Variants of a minibinder for a CRISPR-associated protein

The target was a CRISPR-associated protein from Thermococci, or possibly one domain of it.

Target sequence: MRAYITMLGRSTWALVNTYYAVVMNGYRPDKIYIFLENTHEGKLPQTVEALKIISEAYGFSPKIYWEIIEEDNFLEADEKIGTLLKTLKENKYEIAMDITSGKKALVVGAAIHALPLEIEHLFYLSLQDIEHSNRPYMMIPLHVQRLKDFMEGRRWRKL

Starting binder sequence: MSNEKLIYLPQLPPFDYDYKKDPKVRKLFEKLVNNPADLTEEEKKKIQELVEKGQKIREEWLKQ

A model of the two together, with the target as the first chain:
């Protein structure tokens, strides 16, 4: 079973583009978990629908879950993300986390929990040119975008 | 622990021609990000066709 954890921030472009890149490169989750502050709740329906359409185009249908956190309540976010990661690990899920989208404090807190649990993937979609930040992934030239997996090599070196 | 879990992101050939010169495809994916509820069943089918084409190109490139 594969899980994918992402954070919805100000821009759905970052979240949706990264998901497209992740799926295209072979990570096809059974479950998606979206964390967001209540200030971004209005973007949740379009985000969920975009992820469904991308997934269905690749021939799979994940279950999509979300947690709405009060703005700047980093203790709540930390507790909920940490609990989710432990539960998924206990149930032997392969875990990928997207750190491209979302508030920096939320993302950093999530990653700090993820490292001790040795999650399988920590994805970041890097753009070398801000001109392309509001374009669909398939419209961005390959030489200016990189899907980075920060767990590549780290898991290997901990053996 | 298996080393096969690494995500490999090869340098794919640029698709500059198809993406830069096809405003219909650009608008289709812009709708996917901004207004996905407005996509028709035909537009969703087109997205699936583009995905399948891209997947075949990627698979051919990885065999090199």
């Amino acid at each position: 079973m594969r899980a994918y954890i992402t954070m919805l921030g100000r821009s759905t472009w970052a979240l949706v583009n990264t998901y497209y890149a992740v799926v295209m490169n072979g990570y096809r989750p059974d479950k998606i978990y979206i964390f967001l502050e209540n200030t971004h709740e209005g973007k949740l329906p379009q985000t969920v629908e975009a992820l469904k359409i991308i997934s269905e185009a690749y021939g799979f249908s994940p279950k999509i879950y979300w947690e709405i956190i009060e703005e700047d309540n980093f203790l709540e976010a930390d507790e909920k993300i940490g609990t989710l990661l432990k539960t998924l690990k206990e149930n032997k899920y392969e875990i990928a986390m997207d750190i491209t989208s979302g508030k920096k404090a939320l993302v950093v807190g999530a990653a700090i929990h993820a490292l001790p649990l040795e999650i399988e993937h920590l994805f970041y979609l890097s753009l070398q040119d801000i001109e392309h930040s509001n374009r669909p992934y398939m419209m961005i030239p390959l030489h200016v975008q990189r899907l980075k997996d920060f767990m590549e090599g780290r898991r290997w070196r901990k053996l | 622990m298996s080393n096969e879990k690494l995500i490999y992101l090869p340098q794919l050939p640029p698709f500059d021609y198809d993406y830069k010169k096809d405003p219909k495809v650009r608008k289709l994916f812009e709708k996917l990000v901004n207004n996905p509820a407005d996509l028709t069943e035909e537009e969703k089918k087109k997205i699936q066709e583009l995905v399948e084409k891209g997947q075949k190109i990627r698979e051919e490139w990885l065999k090199q």

All the structures and effects on binding described here were computed by a predictive model, and none was measured at the bench.

1. The first candidate carried F15E, at a binder loop position where the phenylalanine had no lasting contact with the target. Predicted binding was improved over the start, and this became the working design. The glutamate found no steady partner either. Elsewhere, binder I7 and Y8 came to rest against target E152 and R146, respectively, while binder R26 drew near the similarly charged target R135. Replacing an unused hydrophobic ring with a group that is comfortable in water may have let the loop settle differently, though no direct contact explained the gain.

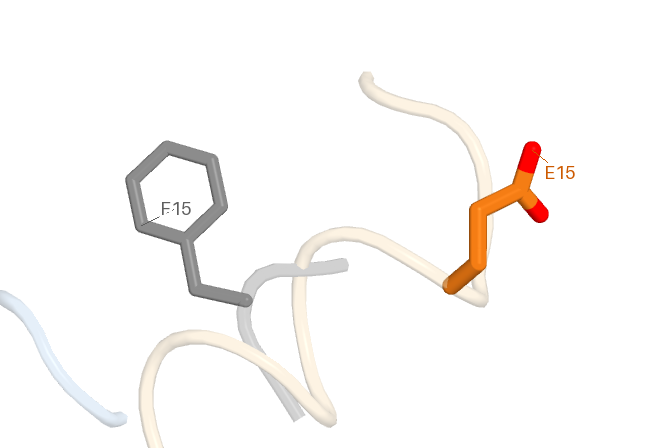
Binder edit F15E is shown with the old side chain in gray and the new one in orange, with no target residue (otherwise blue) near enough to be drawn. These views use one predicted model apiece and draw its polar contacts as dashes; the text follows the consensus of the predictions, so the two can differ.

2. Next came P14F, at the neighboring loop proline, which also had no steady hold on the target. The edit was predicted to be harmless but no help, and it was not kept. The new ring only grazed target L142, and binder F29 lost its contact with target Y20. In this setting the added hydrophobic surface apparently found too little to cover.

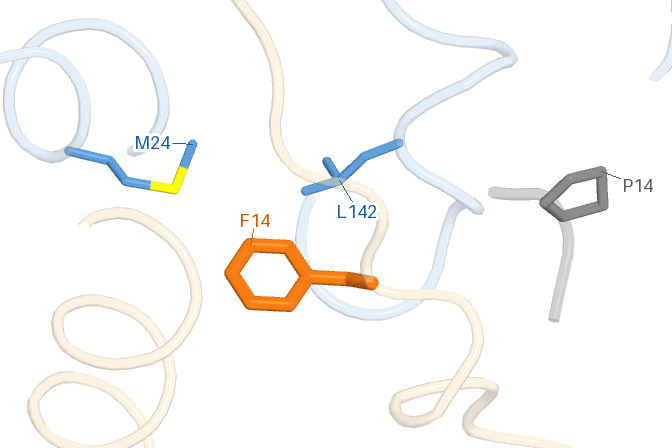
Binder edit P14F is shown with target M24 and L142.

3. The edit L50A shortened a leucine in the binder's second helix that lightly brushed target M138. This candidate ranked lower than the working design, so the leucine stayed. Alanine made no consistent contact with the target. Even a light touch on the methionine may have been useful, or the leucine may have helped hold the binder's own helices together.

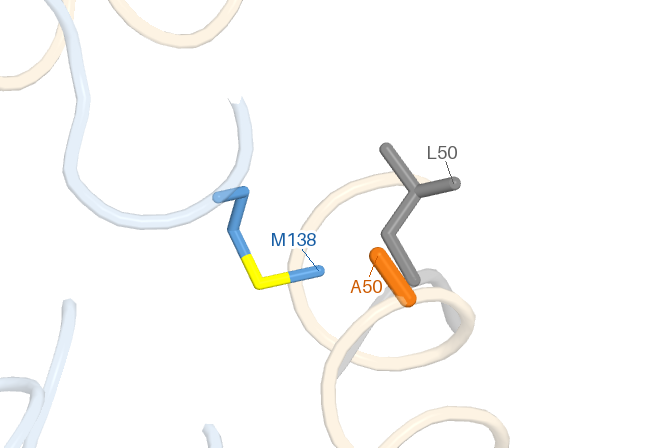
Binder edit L50A is shown with target M138.

4. With K20R, one positive side chain replaced another in the binder's loop, where the lysine skimmed target M138, M139 and L142. Predicted binding was essentially unchanged, and the working design stood. Arginine lay against target M139 and P141, but binder L12, F29 and P36 lost their respective contacts with target L142, Y20 and A50. The local gain and the losses elsewhere may have roughly cancelled.

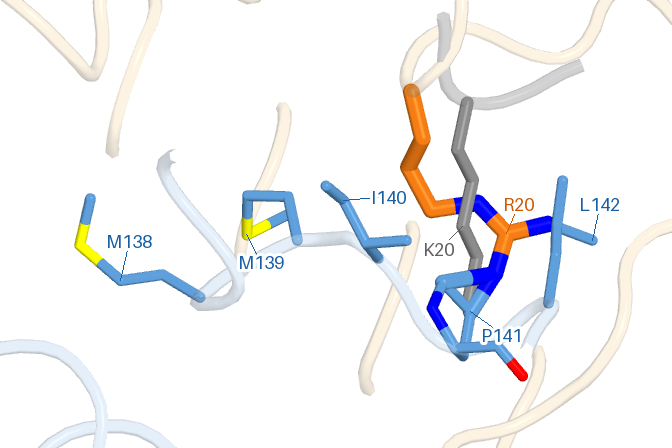
Binder edit K20R is shown beside the target stretch from M138 to L142.

5. The edit I7G removed a branched side chain near the binder's N-terminus that leaned on target D149 and E152. Predicted affinity increased, and the edit joined F15E in the working design. The glycine's backbone formed a hydrogen bond with the backbone of target D149, although binder F29 came away from target Y20. A hydrophobic isoleucine is a poor match for acidic neighbors, and the small, flexible glycine probably let the binder's main chain approach the target strand closely enough to pair with it.

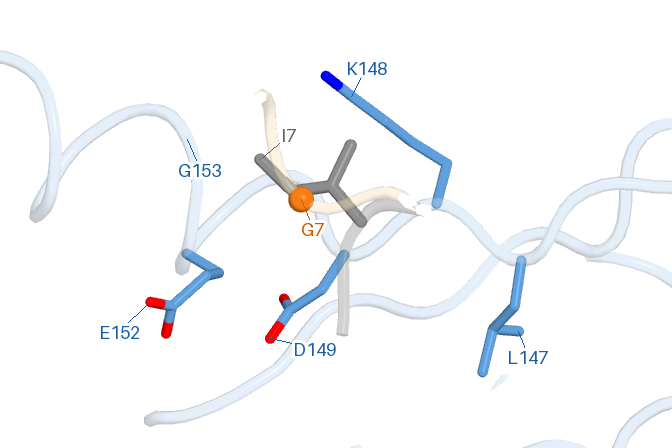
Binder edit I7G is shown with target L147, K148, D149, E152 and G153.

6. This candidate combined two loop edits, P14F and K20L. Binder P14 still had no regular partner, while K20 rested on target M138. Predicted binding was greatly improved, and both edits were carried forward. F14 now nestled against target M24, Y137 and M138, and L20 kept the contact with M138. Binder L9, Q11 and V25 gained contacts with target D149, L142 and M139, respectively, while binder L12 eased off target L142 and binder Y19 left M138. An aromatic ring and a leucine plausibly suited this patch of methionine and tyrosine. Neither edit could take the credit alone, since P14F had made no difference before I7G was present and K20L was not tried separately.

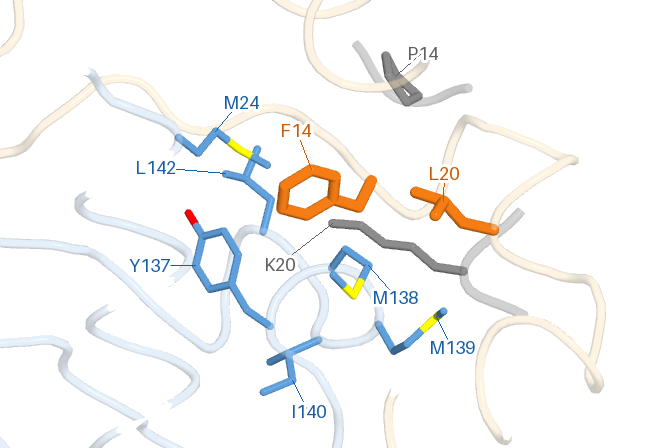
Binder edits P14F and K20L are shown with target M24, Y137, M138, M139, I140 and L142.

7. The edit L12P placed a proline in the same loop, where the leucine now made only glancing contact with target L142. It was predicted to be very harmful and was dropped. The proline did not engage the target. Binder Y17 picked up target L142, but binder F14 lost target M24 and M138, and binder L9 lost target D149. Proline restricts the backbone, so it likely bent the loop away from the shape that seated those neighbors.

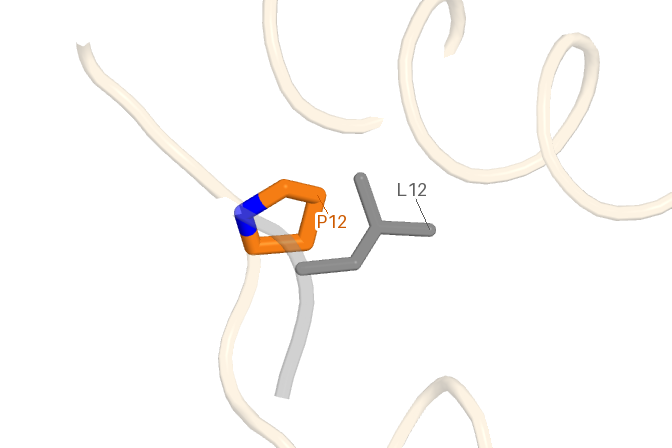
Binder edit L12P is shown, with no target residue near enough to be drawn.

8. In the turn between the binder's helices, P36N replaced a proline that sat against target Q46, E49 and A50. The candidate ranked far lower, and the proline was retained. No reliable bound arrangement emerged, so the asparagine's contacts could not be read. The proline's rigid ring may have both shaped the turn and fitted the target helix, jobs that a more flexible, polar residue would do poorly.

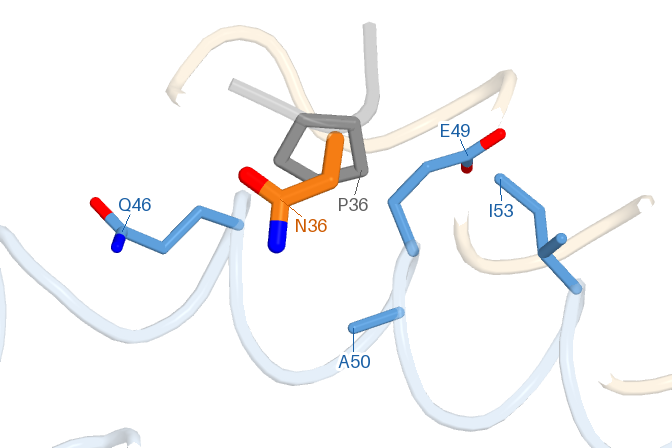
Binder edit P36N is shown on the working design's pose, with target Q46, E49, A50 and I53.

9. At the end of the binder's first helix, N34F changed an asparagine that just reached target W13 and Q46. Predicted affinity decreased sharply, and the edit was set aside. The phenylalanine did settle against W13, but binder V33 lost its backbone hydrogen bond to target Q46, and binder R26 no longer lay against target R135. The bulky ring probably made its aromatic contact at the cost of the helix's overall fit.

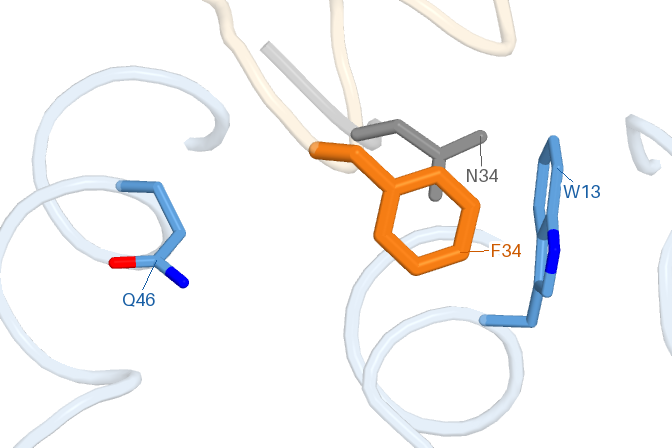
Binder edit N34F is shown with target W13 and Q46.

10. The edit Q55K put a positive charge on the binder's second helix, where the glutamine lay against target Y58. Predicted binding was strongly reduced, leaving the working design as it was. Lysine kept the Y58 contact, and binder Q11 gained one with target R146, so the contacts did not explain the drop. One possibility was repulsion from nearby target R28, to which the neutral glutamine had been hydrogen-bonded in the starting design.

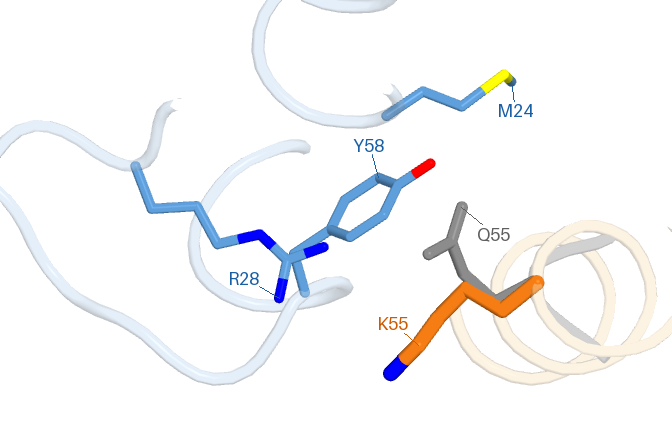
Binder edit Q55K is shown with target M24, R28 and Y58.

11. Another candidate paired E4Y with Q55W. Binder E4, in the N-terminal loop, brushed target E152 and R155, while Q55 rested on target Y58. Together the edits were predicted to be very harmful, and neither was kept. The binder shifted on the target. Y4 met target G26, Y27 and H121 and hydrogen-bonded to E94 and H121, while W55 lay against target M24, G26 and R28. Meanwhile, binder L6 and G7 lost their backbone hydrogen bonds to target K148 and D149, and binder Y8 left target R146. The new contacts apparently could not make up for the disrupted strand pairing, though either edit could have been responsible.

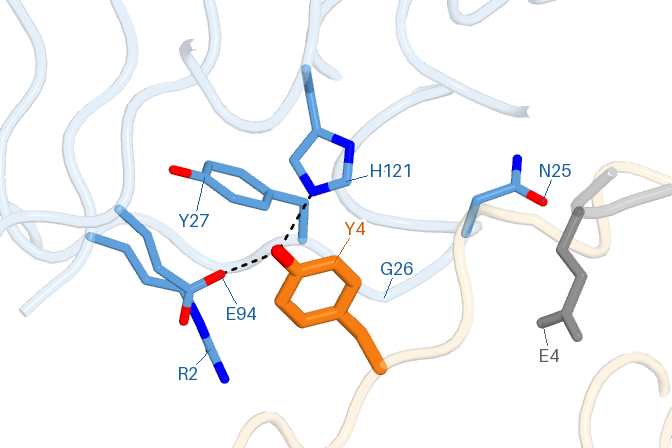
Binder edit E4Y is shown with target R2, N25, G26, Y27, E94 and H121.

12. The edit L9A trimmed a binder loop leucine that fitted among target N25, L147 and D149 and shared a backbone hydrogen bond with L147. A large decrease in predicted affinity followed, so the leucine remained. Alanine preserved both the bond and the contact with L147 but no longer reached the other two residues. Binder F14 slid from target M24 and M138 toward P141, and binder V25 lost target M139. The leucine's bulk thus seemed to anchor the loop in a way that backbone pairing alone could not.

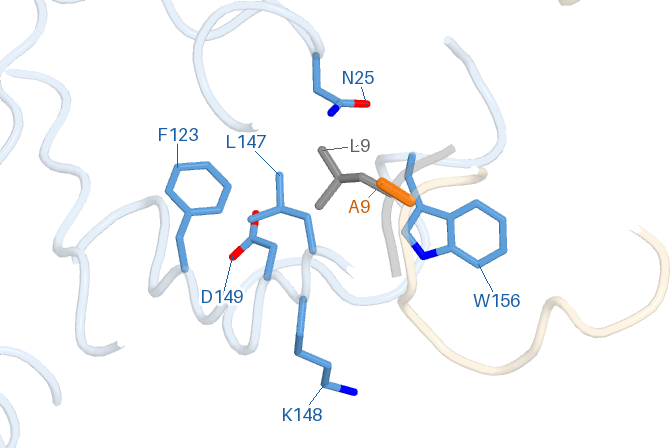
Binder edit L9A is shown with target N25, F123, L147, K148, D149 and W156.

13. In the binder's first helix, E30A cut back a glutamate that touched target W13 and P136. This candidate ranked lower and was not taken forward. Alanine still met W13 but fell short of P136. Although alanine generally suits a helix, the longer side chain probably helped by spanning both target rings, and its charge may also have contributed.

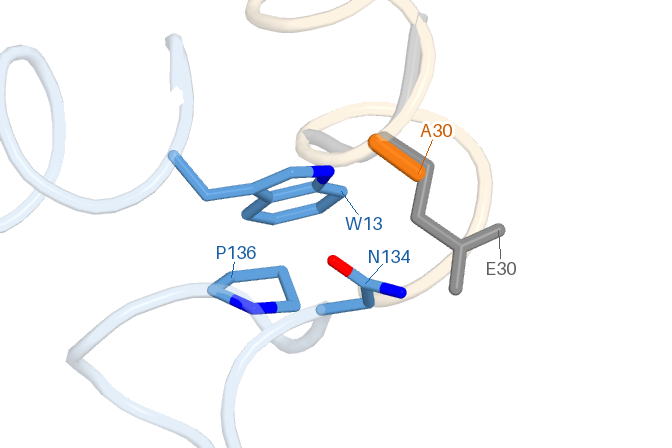
Binder edit E30A is shown with target W13, N134 and P136.

14. The edits L9Q and R26S were made together. Binder L9 contacted target N25, L147 and D149, while R26, in the first helix, lay against target M139 and the like-charged R135. Predicted binding was greatly reduced, and both were discarded. The binder moved, leaving Q9 only grazing target N25 and S26 only grazing target P136. The backbone hydrogen bonds from binder positions 6, 7 and 9 to the target strand all disappeared. Any relief of charge repulsion seemed to be outweighed. Loss of the leucine anchor would fit the result for L9A, but the part played by R26S could not be separated.

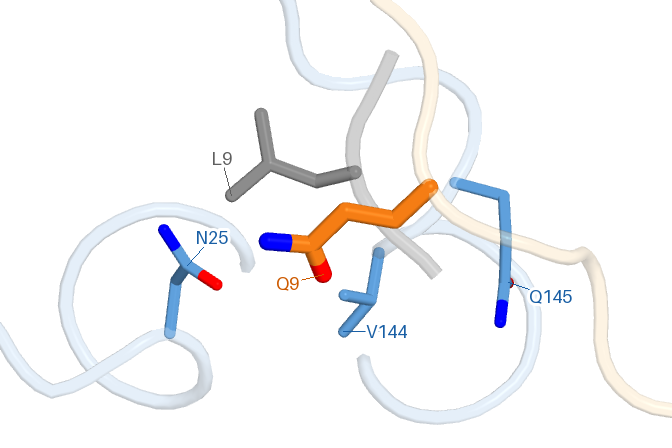
Binder edit L9Q is shown with target N25, V144 and Q145.

15. The pair L20I and V25R altered a binder loop leucine resting on target M138 and a first-helix valine resting on target M139. The candidate ranked far below the working design, which was kept. Isoleucine spread along target M138 to P141, but arginine found no stable partner. Despite some gains elsewhere, binder F14 lost target M138 and binder L9 lost target D149. A charge beside the methionines may have been unfavorable, or isoleucine's different branching may have displaced the loop.

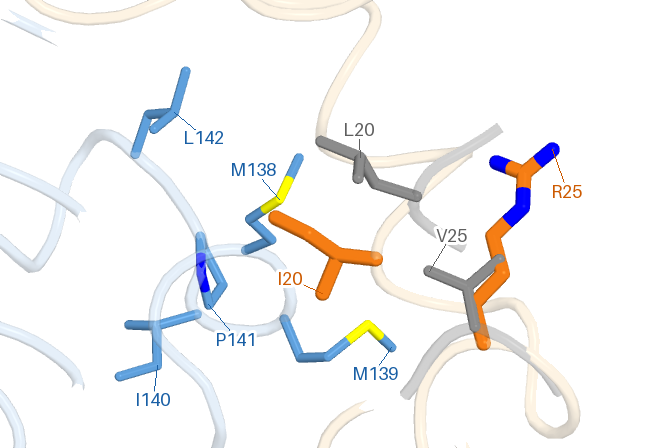
Binder edits L20I and V25R are shown beside the target stretch from M138 to L142.

16. With Y8S and F14K, two aromatic residues in the binder's loop were replaced. Y8 had lain along target R146 and K148, and F14 against target M24, Y137 and M138. Predicted affinity decreased steeply, and neither edit was adopted. The binder changed position, with serine only skimming target R146 to K148 and lysine turning to target H143. Binder L6 and L9 lost their backbone hydrogen bonds to the target strand. The rings had probably helped hold the loop in place, although their separate contributions were unresolved.

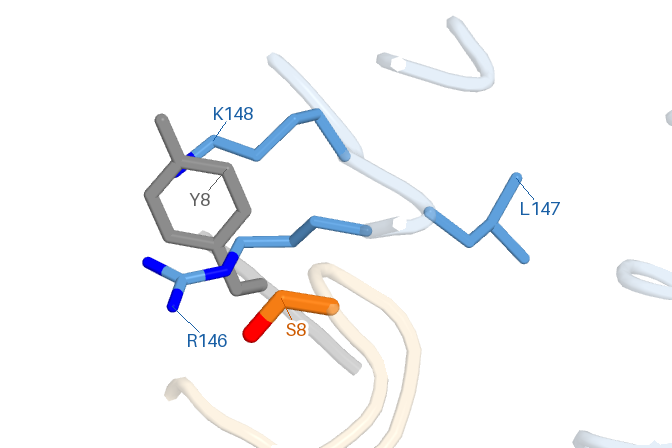
Binder edit Y8S is shown with target R146, L147 and K148.

The best design overall was candidate 6, which carried I7G, P14F, F15E and K20L. It ranked far higher than the start, and its interface was predicted with confidence.

Final binder sequence: MSNEKLGYLPQLPFEDYDYLKDPKVRKLFEKLVNNPADLTEEEKKKIQELVEKGQKIREEWLKQ

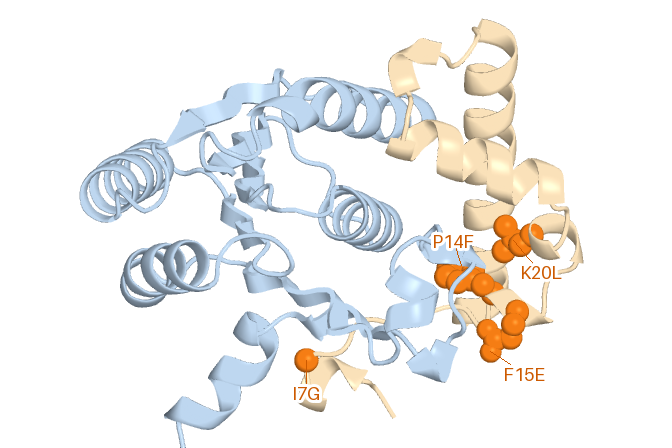
The whole final complex is shown with the target in pale blue, the binder in pale orange and the side chains that differ from the start as orange spheres.

For this target, the predictions favored a binder loop that paired its backbone with the target strand from L147 to D149. That meant glycine at binder position 7 and a full-sized hydrophobic leucine at 9, with Y8 lying along the target's basic side chains. They also favored nonpolar cover for target M24, Y137, M138 and M139, supplied jointly by binder F14, L20 and V25. Glutamate was preferred to phenylalanine at binder position 15, and in the final model it hydrogen-bonded to the backbone of target L142.

In the helical part of the binder, the predictions favored the reach of E30, a small polar residue at 34, proline at 36, leucine at 50 and neutral glutamine at 55. Binder F29, L32, V33 and V51 added hydrophobic contacts, and R58 hydrogen-bonded to target N25, though none of these was varied. The changes to avoid were proline at binder position 12, a shorter side chain at 9, 30 or 50, a positive charge at 55, and bulky rings that made new contacts at the expense of existing backbone hydrogen bonds.